Mutations in a minibinder directed at a bacterial response regulator

Target, a DNA-binding response regulator from Betaproteobacteria: MHSKPGEPILPRVYLIDDDPVITFLLADLVESVELPYAVFNSAASFLQQDLSILAGCIVTDVRMPGMSGLELQDELRQRQIDMPIIFISSYPEVPSVVRAMRGGALDFFQKPFSTQQVLDRIQQGLRIDKERAEIQARSREIGERMALLTPREREVLAGVFEGKLTKTIAQELNISQRTAETYRHLIMQKLRAGSLAELVRMAVEFIPGKPGYSAHKSDSIEQ

Starting binder, 64 residues: MSKRERRAIKRLYKRKMRDIFQRAYRIRNASDDPDPDERQRRYDRLWRALRRLFRAYVRFLRSD

In silico complex, binder last:
Amino acid sequence: MHSKPGEPILPRVYLIDDDPVITFLLADLVESVELPYAVFNSAASFLQQDLSILAGCIVTDVRMPGMSGLELQDELRQRQIDMPIIFISSYPEVPSVVRAMRGGALDFFQKPFSTQQVLDRIQQGLRIDKERAEIQARSREIGERMALLTPREREVLAGVFEGKLTKTIAQELNISQRTAETYRHLIMQKLRAGSLAELVRMAVEFIPGKPGYSAHKSDSIEQ
Amino acid sequence: MSKRERRAIKRLYKRKMRDIFQRAYRIRNASDDPDPDERQRRYDRLWRALRRLFRAYVRFLRSD
Repeated sequence: MHSKPGEPILPRVYLIDDDPVITFLLADLVESVELPYAVFNSAASFLQQDLSILAGCIVTDVRMPGMSGLELQDELRQRQIDMPIIFISSYPEVPSVVRAMRGGALDFFQKPFSTQQVLDRIQQGLRIDKERAEIQARSREIGERMALLTPREREVLAGVFEGKLTKTIAQELNISQRTAETYRHLIMQKLRAGSLAELVRMAVEFIPGKPGYSAHKSDSIEQ
Repeated sequence: MSKRERRAIKRLYKRKMRDIFQRAYRIRNASDDPDPDERQRRYDRLWRALRRLFRAYVRFLRSD
């Protein structure tokens, strides 16, 4: 999930069903709790949007002319779009439910559905997506700051992360210790890091992985 | 027709459609059903009524 262009982008419920009665009923439901939404009568029309700027939760029919909801789920996964998806279906079949849930769907409902259960799941999806969007926005922000570093500054930063003394970094880069200290100061300013510990934390977050994820990572990052 | 009356009529349409939808939900999920063919026929009638009501609602919206 990205919220880069057009910030702030409010999360929306994306209602995708070729049956206008169903989209009307779903819209009425989300309106009752003042949630913003958008209606699409096909999966293809939804995919025409710039998905990189969308945030929220998807509610989609399984069977639609053209592209099915399950095919939409696959397409979104291929594009690395992690918005939560809730399926609705008039004709649920066990293989379709299994495929949807294995593909990461948040839930699967038969039409007609319990309005309270669908609403509860929509609100859960919005919370999940908000958390993911915040993490991705922070990661992108850090990446943008990293892009301001010159190649030389990146070399100095790498040495800092490896725990090297400024003297050692200077020797390896064939620069004076004073120059290496100047680069360190510029790096801190460009990354807006108030401390070495904060700088190291930013580097950890920029590497793929989640807060608290440390499967088989053992070494602490040096300040 | 006043804005208040028109809003009240829209609300009535929505309430009726929600009621029909919920009745269809209850019929589909009934646990003790002595006649599944009659249950399906009642379900189908409710769904047709819902679609008819939706079309009437759309016509009402267009009348303004």

The site on the target comprises helical residues P20, V21, I22, F24, L25, D28, E31 and T115, strand residue Q110, and loop residues D19 and K111 through S114. The binder meets it with two helices. All structures and effects on binding reported here come from computation, not experiment. Each variant is made from, and compared with, the working design, meaning the best one so far. Mutations are always in the binder.

Variant 1. A24P replaces a helix 1 alanine that grazes target P112, and F54Y replaces a helix 2 phenylalanine lying against target P20, V21 and F24. Predicted affinity decreases sharply, and the starting design is retained. No reliable bound arrangement emerges. Proline may distort the helix, or the added hydroxyl may fit poorly; this pair cannot separate the two.

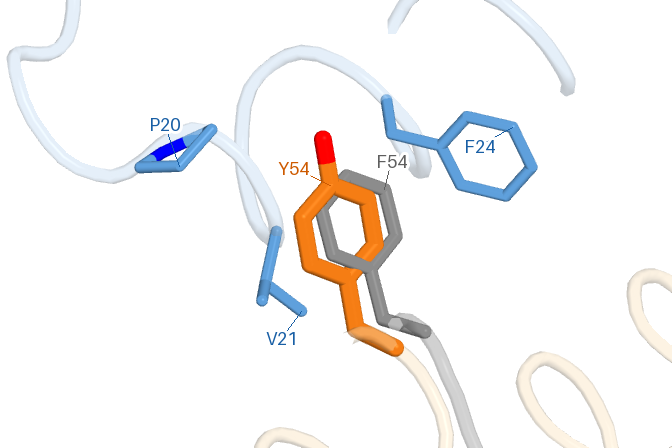
F54Y beside target P20, V21 and F24, with the old side chain gray, the new one orange and target residues blue. In every panel, a dashed line is a polar contact in that particular model; the text follows the consensus of the predictions, so the two can differ.

Variant 2. R26D reverses the charge of a helix 1 residue with no persistent target contact. Computed binding goes up, and this becomes the working design. The aspartate makes no persistent contact either, so the interface offers no direct explanation. It may ease repulsion within this arginine-rich helix.

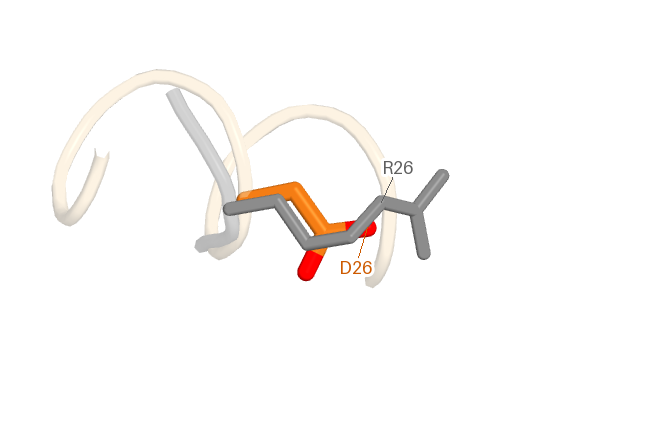
R26D, with no target residue near enough to draw.

Variant 3. K3E reverses a charge near the start of helix 1, where the lysine has no lasting contact with the target. Predicted affinity is essentially unchanged, and K3 stays. The glutamate is equally uninvolved. Evidently, making the binder less positive does not help at every position.

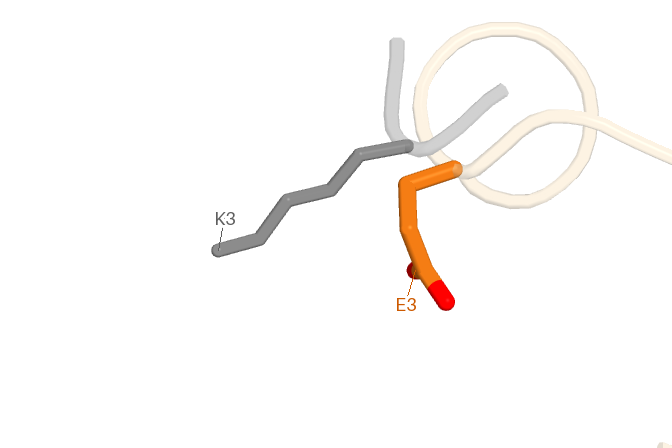
K3E, with no target residue in range.

Variant 4. R28Q alters a helix 1 arginine that, in the working design, rests on target P112 and hydrogen-bonds to the backbone of target S90. Computed binding holds about level, so the mutation is not adopted. Glutamine keeps the P112 contact without the hydrogen bond, suggesting that neither that bond nor the positive charge is essential.

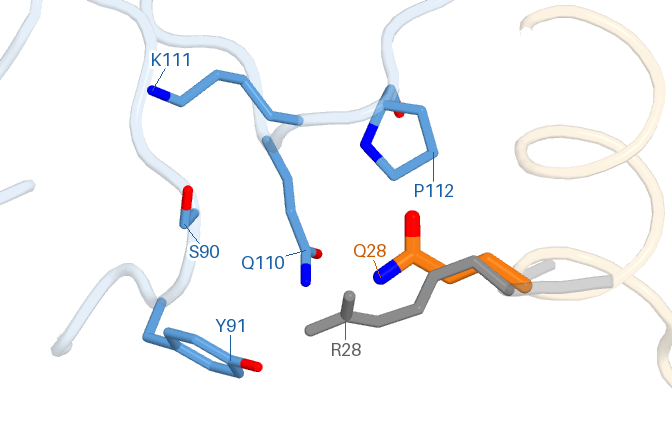
R28Q with target S90, Y91, Q110, K111 and P112.

Variant 5. L50Q puts a polar side chain in helix 2, where leucine packs against target V21. Predicted affinity decreases, and the leucine is kept. Glutamine still reaches V21, and binder A24 now settles against target P112. An amide is probably a poorer partner than leucine for the valine's methyl groups.

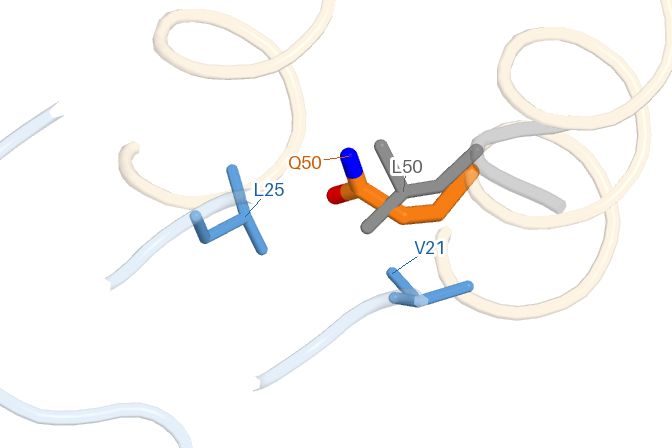
L50Q with target V21 and L25.

Variant 6. Y57H exchanges the helix 2 tyrosine that lies against target F24 for another aromatic residue. Computed binding goes down, leaving the working design as it was. Histidine maintains the contact, but its smaller, more polar ring likely covers the phenylalanine less effectively.

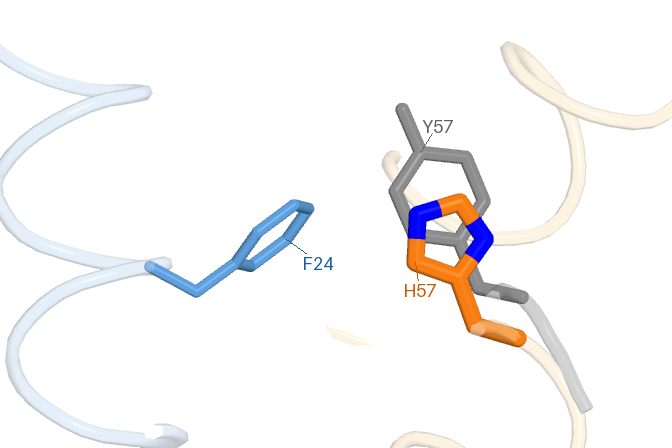
Y57H beside target F24.

Variant 7. F54I substitutes a branched aliphatic side chain for the ring touching target P20, V21 and F24. A large decrease in predicted affinity follows, and F54 is retained. The variant cannot be placed on the target with confidence. Hydrophobicity alone seems insufficient here, perhaps because isoleucine lacks the reach and flat face needed to span this patch.

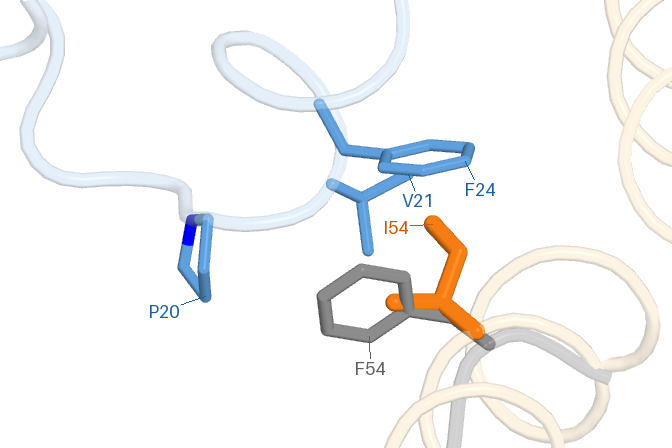
F54I, overlaid on the earlier design's pose, with target P20, V21 and F24.

Variant 8. F21M changes the helix 1 phenylalanine that nestles among target L25, P112, F113 and T115. Computed binding goes down steeply, and the mutation is dropped. Methionine touches L25 and P112 but not F113 or T115. Elsewhere, binder A24 and R28 gain packing against target P112 and Q110, respectively, while binder K14 loses a salt bridge to target E31. A slender, flexible chain probably cannot fill the space the ring occupies.

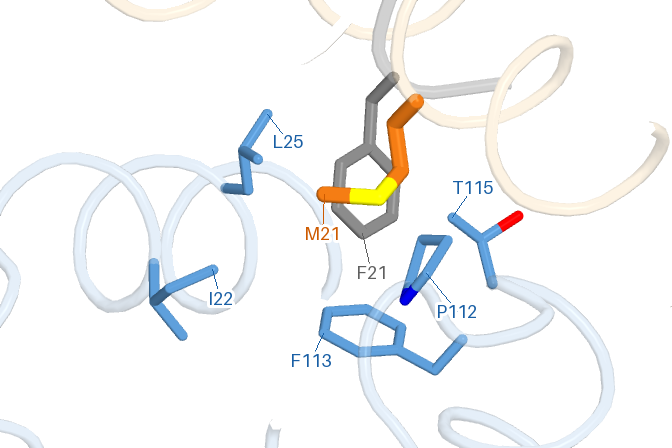
F21M among target I22, L25, P112, F113 and T115.

Variant 9. R28L places a nonpolar residue where arginine contacts target P112 and the S90 backbone. Predicted affinity decreases, so R28 remains. Leucine keeps only the P112 contact. Glutamine loses the same hydrogen bond without penalty, so the likelier problem is leucine's branched shape or lack of polarity beside exposed target backbone.

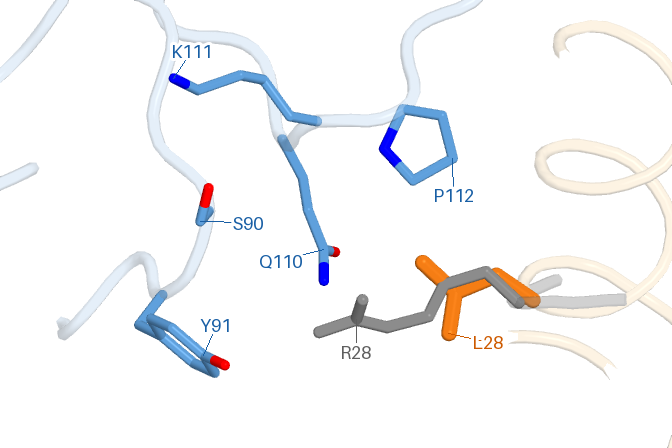
R28L with target S90, Y91, Q110, K111 and P112.

Variant 10. K14D reverses the charge of a helix 1 lysine that, in the working design, lies on target F24 and forms salt bridges with target D28 and E31. Computed binding falls greatly, and the lysine stays. No dependable pose is found. Aspartate would face acidic neighbors and probably be repelled, and it is short for reaching F24.

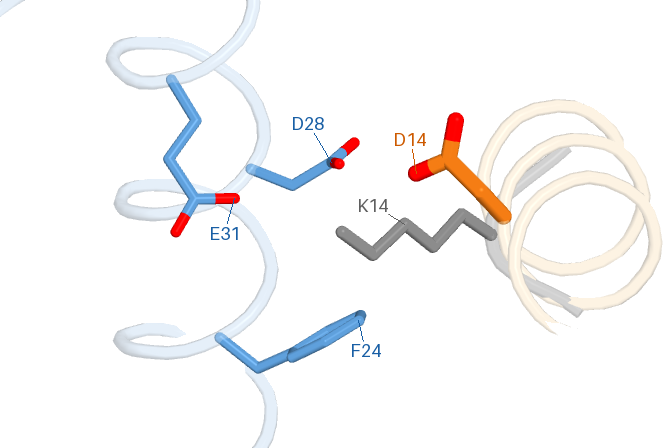
K14D, superimposed on the earlier design's pose, with target F24, D28 and E31.

Variant 11. K14L makes the same lysine, partner to target F24, D28 and E31, neutral and hydrophobic. Predicted affinity decreases, though less than with aspartate, and the working design stands. Leucine preserves the F24 packing but cannot form salt bridges. Lysine appears to suit this spot by offering both a hydrocarbon stem and a positive tip.

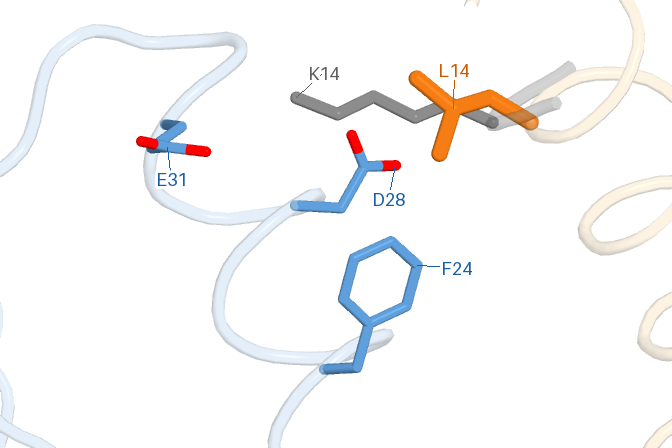
K14L with target F24, D28 and E31.

Variant 12. A24L enlarges the helix 1 alanine that only brushes target P112. Computed binding goes up, and the mutation joins R26D in the working design. Leucine packs against the proline ring, and binder R28 gains packing against target Q110. The larger side chain plausibly fills a gap while remaining well suited to a helix.

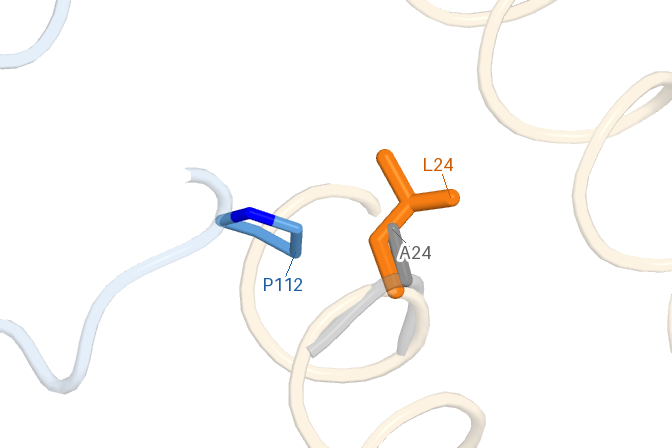
A24L beside target P112.

Variant 13. M17A and R28Q are made together in helix 1. The methionine rests on target F24, while the arginine now packs against target Q110 and P112 and hydrogen-bonds to the backbone of Q110, K111 and P112. Predicted affinity increases, and both mutations are carried forward. Alanine still touches F24. Glutamine packs against and hydrogen-bonds to Q110 and P112, the latter through its backbone, and binder K14 gains packing against target D28. Less crowding near F24 or a well-placed amide could contribute. Neither mutation can take the credit, since M17A is never tested alone and R28Q was neutral in an earlier background.

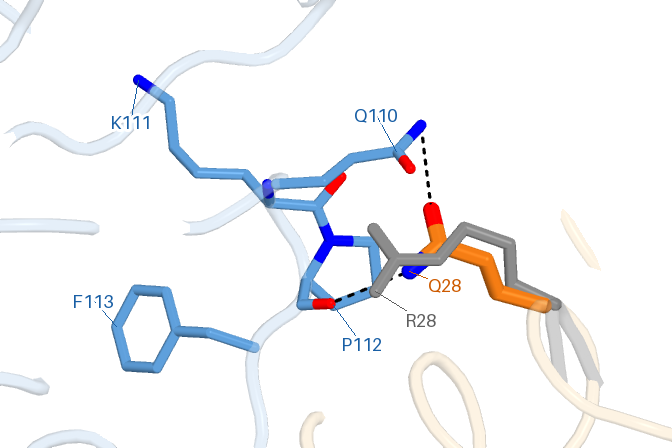
R28Q with target Q110, K111, P112 and F113.

Variant 14. F54Y, this time alone, adds a hydroxyl to the ring contacting target P20, V21 and F24. There is little change in computed binding, and F54 is kept. Tyrosine preserves those contacts, and binder W47 picks up packing against target I22. Alongside F54I, this suggests that the aromatic ring is what matters. It also points to the proline as the likely cause of the loss in variant 1, although the backgrounds differ.

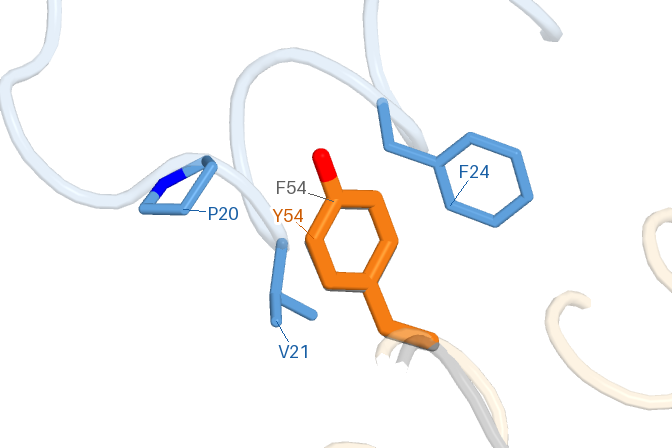
F54Y with target P20, V21 and F24.

Variant 15. R51Y replaces the helix 2 arginine that forms a salt bridge with target D19. Predicted affinity stays about the same, and the arginine remains. Tyrosine hydrogen-bonds to D19 and packs against both it and target V21. Binder W47 gains contact with target P112, while binder Q28 loses its hydrogen bond to target Q110. The gains and losses may roughly cancel.

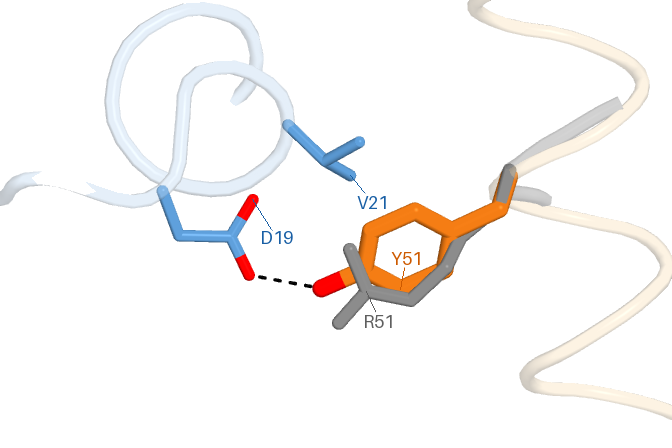
R51Y with target D19 and V21.

Variant 16. S31P, at a loop position with no stable target contact, is combined with R51Y, which again removes the salt bridge to target D19. Computed binding barely moves, and neither mutation is taken up. The proline makes no lasting contact, the tyrosine engages target D19 and V21 as before, and binder W47 again touches target P112. Proline seems tolerated in this loop, where there is no helix to interrupt.

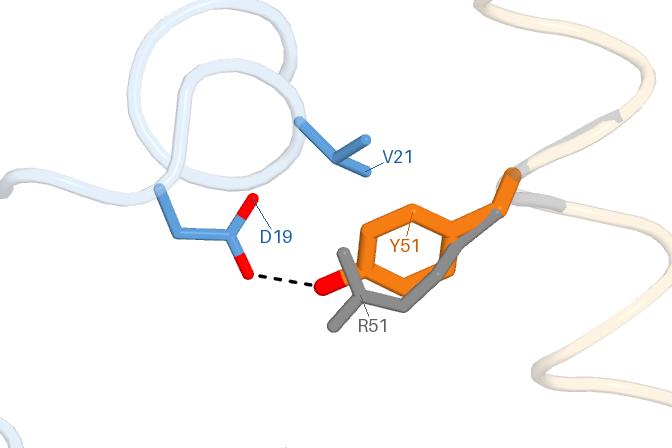
R51Y, in the variant also carrying S31P, with target D19 and V21.

Variant 17. F21K introduces a charge in place of the ring enclosed by target L25, P112, F113 and T115. Predicted affinity decreases drastically, and F21 stays. The model gives no trustworthy complex. Lysine, like methionine, lacks the ring's shape, and burying its charge on this largely nonpolar surface would probably add a further cost.

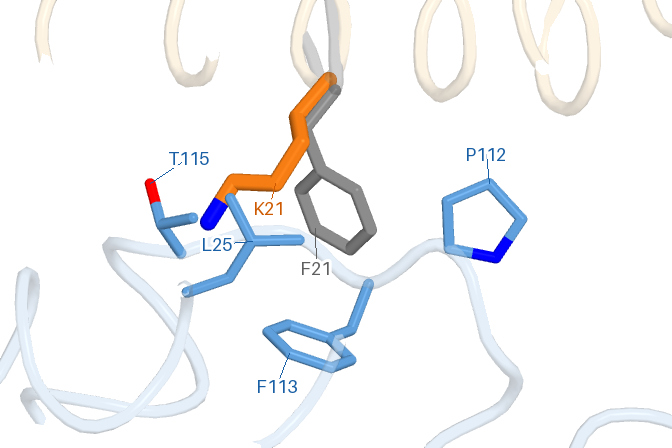
F21K, overlaid on the earlier design's pose, with target L25, P112, F113 and T115.

Variant 18. K3E is tried in the current working design, where the lysine still has no persistent target contact. Computed binding is effectively unaltered, and the mutation is left out. Glutamate again forms no steady contact, consistent with a position outside the interface.

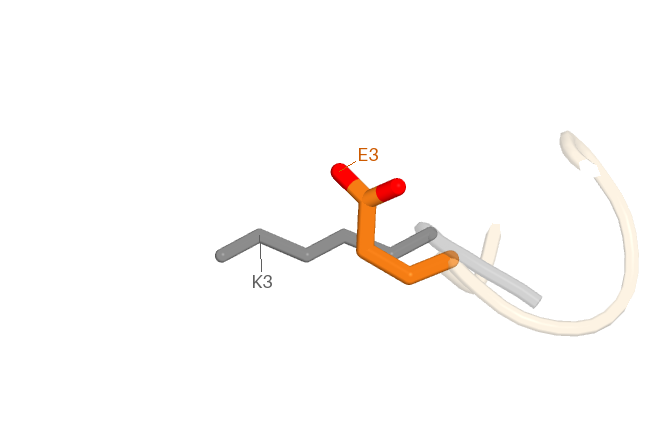
K3E, with no target residue close enough to show.

The best design overall is variant 13, which carries M17A, A24L, R26D and R28Q. Its predicted affinity is far higher than that of the starting design, and its interface is modelled with confidence.

Final binder: MSKRERRAIKRLYKRKARDIFQRLYDIQNASDDPDPDERQRRYDRLWRALRRLFRAYVRFLRSD

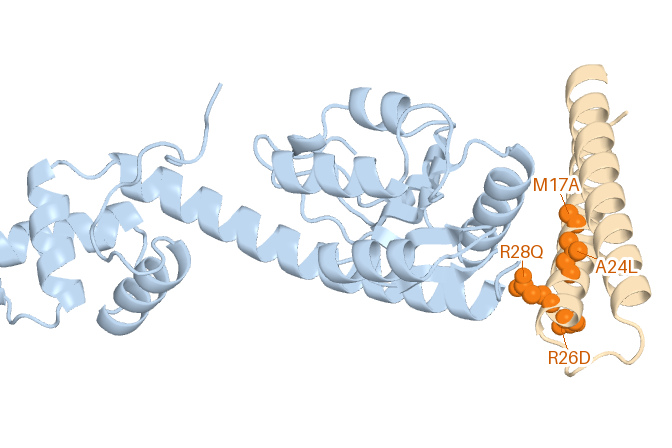
The whole final complex, with the target pale blue, the binder pale orange and the side chains that differ from the start as orange spheres.

For this target, the predictions favor aromatic anchors: phenylalanine at binder position 21, among target L25, P112, F113 and T115, and phenylalanine or tyrosine at 54, over target P20, V21 and F24. Around them, they favor binder L50 against target V21, Y57 against target F24 and L24 against target P112. Binder Y25 and Y43 also contact target P112, but are untested.

At the polar margins, the predictions favor lysine at binder position 14, facing acidic target D28 and E31, with the untested binder R18 also pairing with D28. Position 28 prefers glutamine or arginine to leucine, and position 51 accepts arginine or tyrosine opposite target D19. Alanine suffices at 17, at least alongside binder Q28, and aspartate is favored at 26 for reasons the contacts do not reveal. The changes to avoid are nonaromatic anchors, more polar residues at 50 or 57, loss or reversal of the charge at 14 and, probably, proline within helix 1.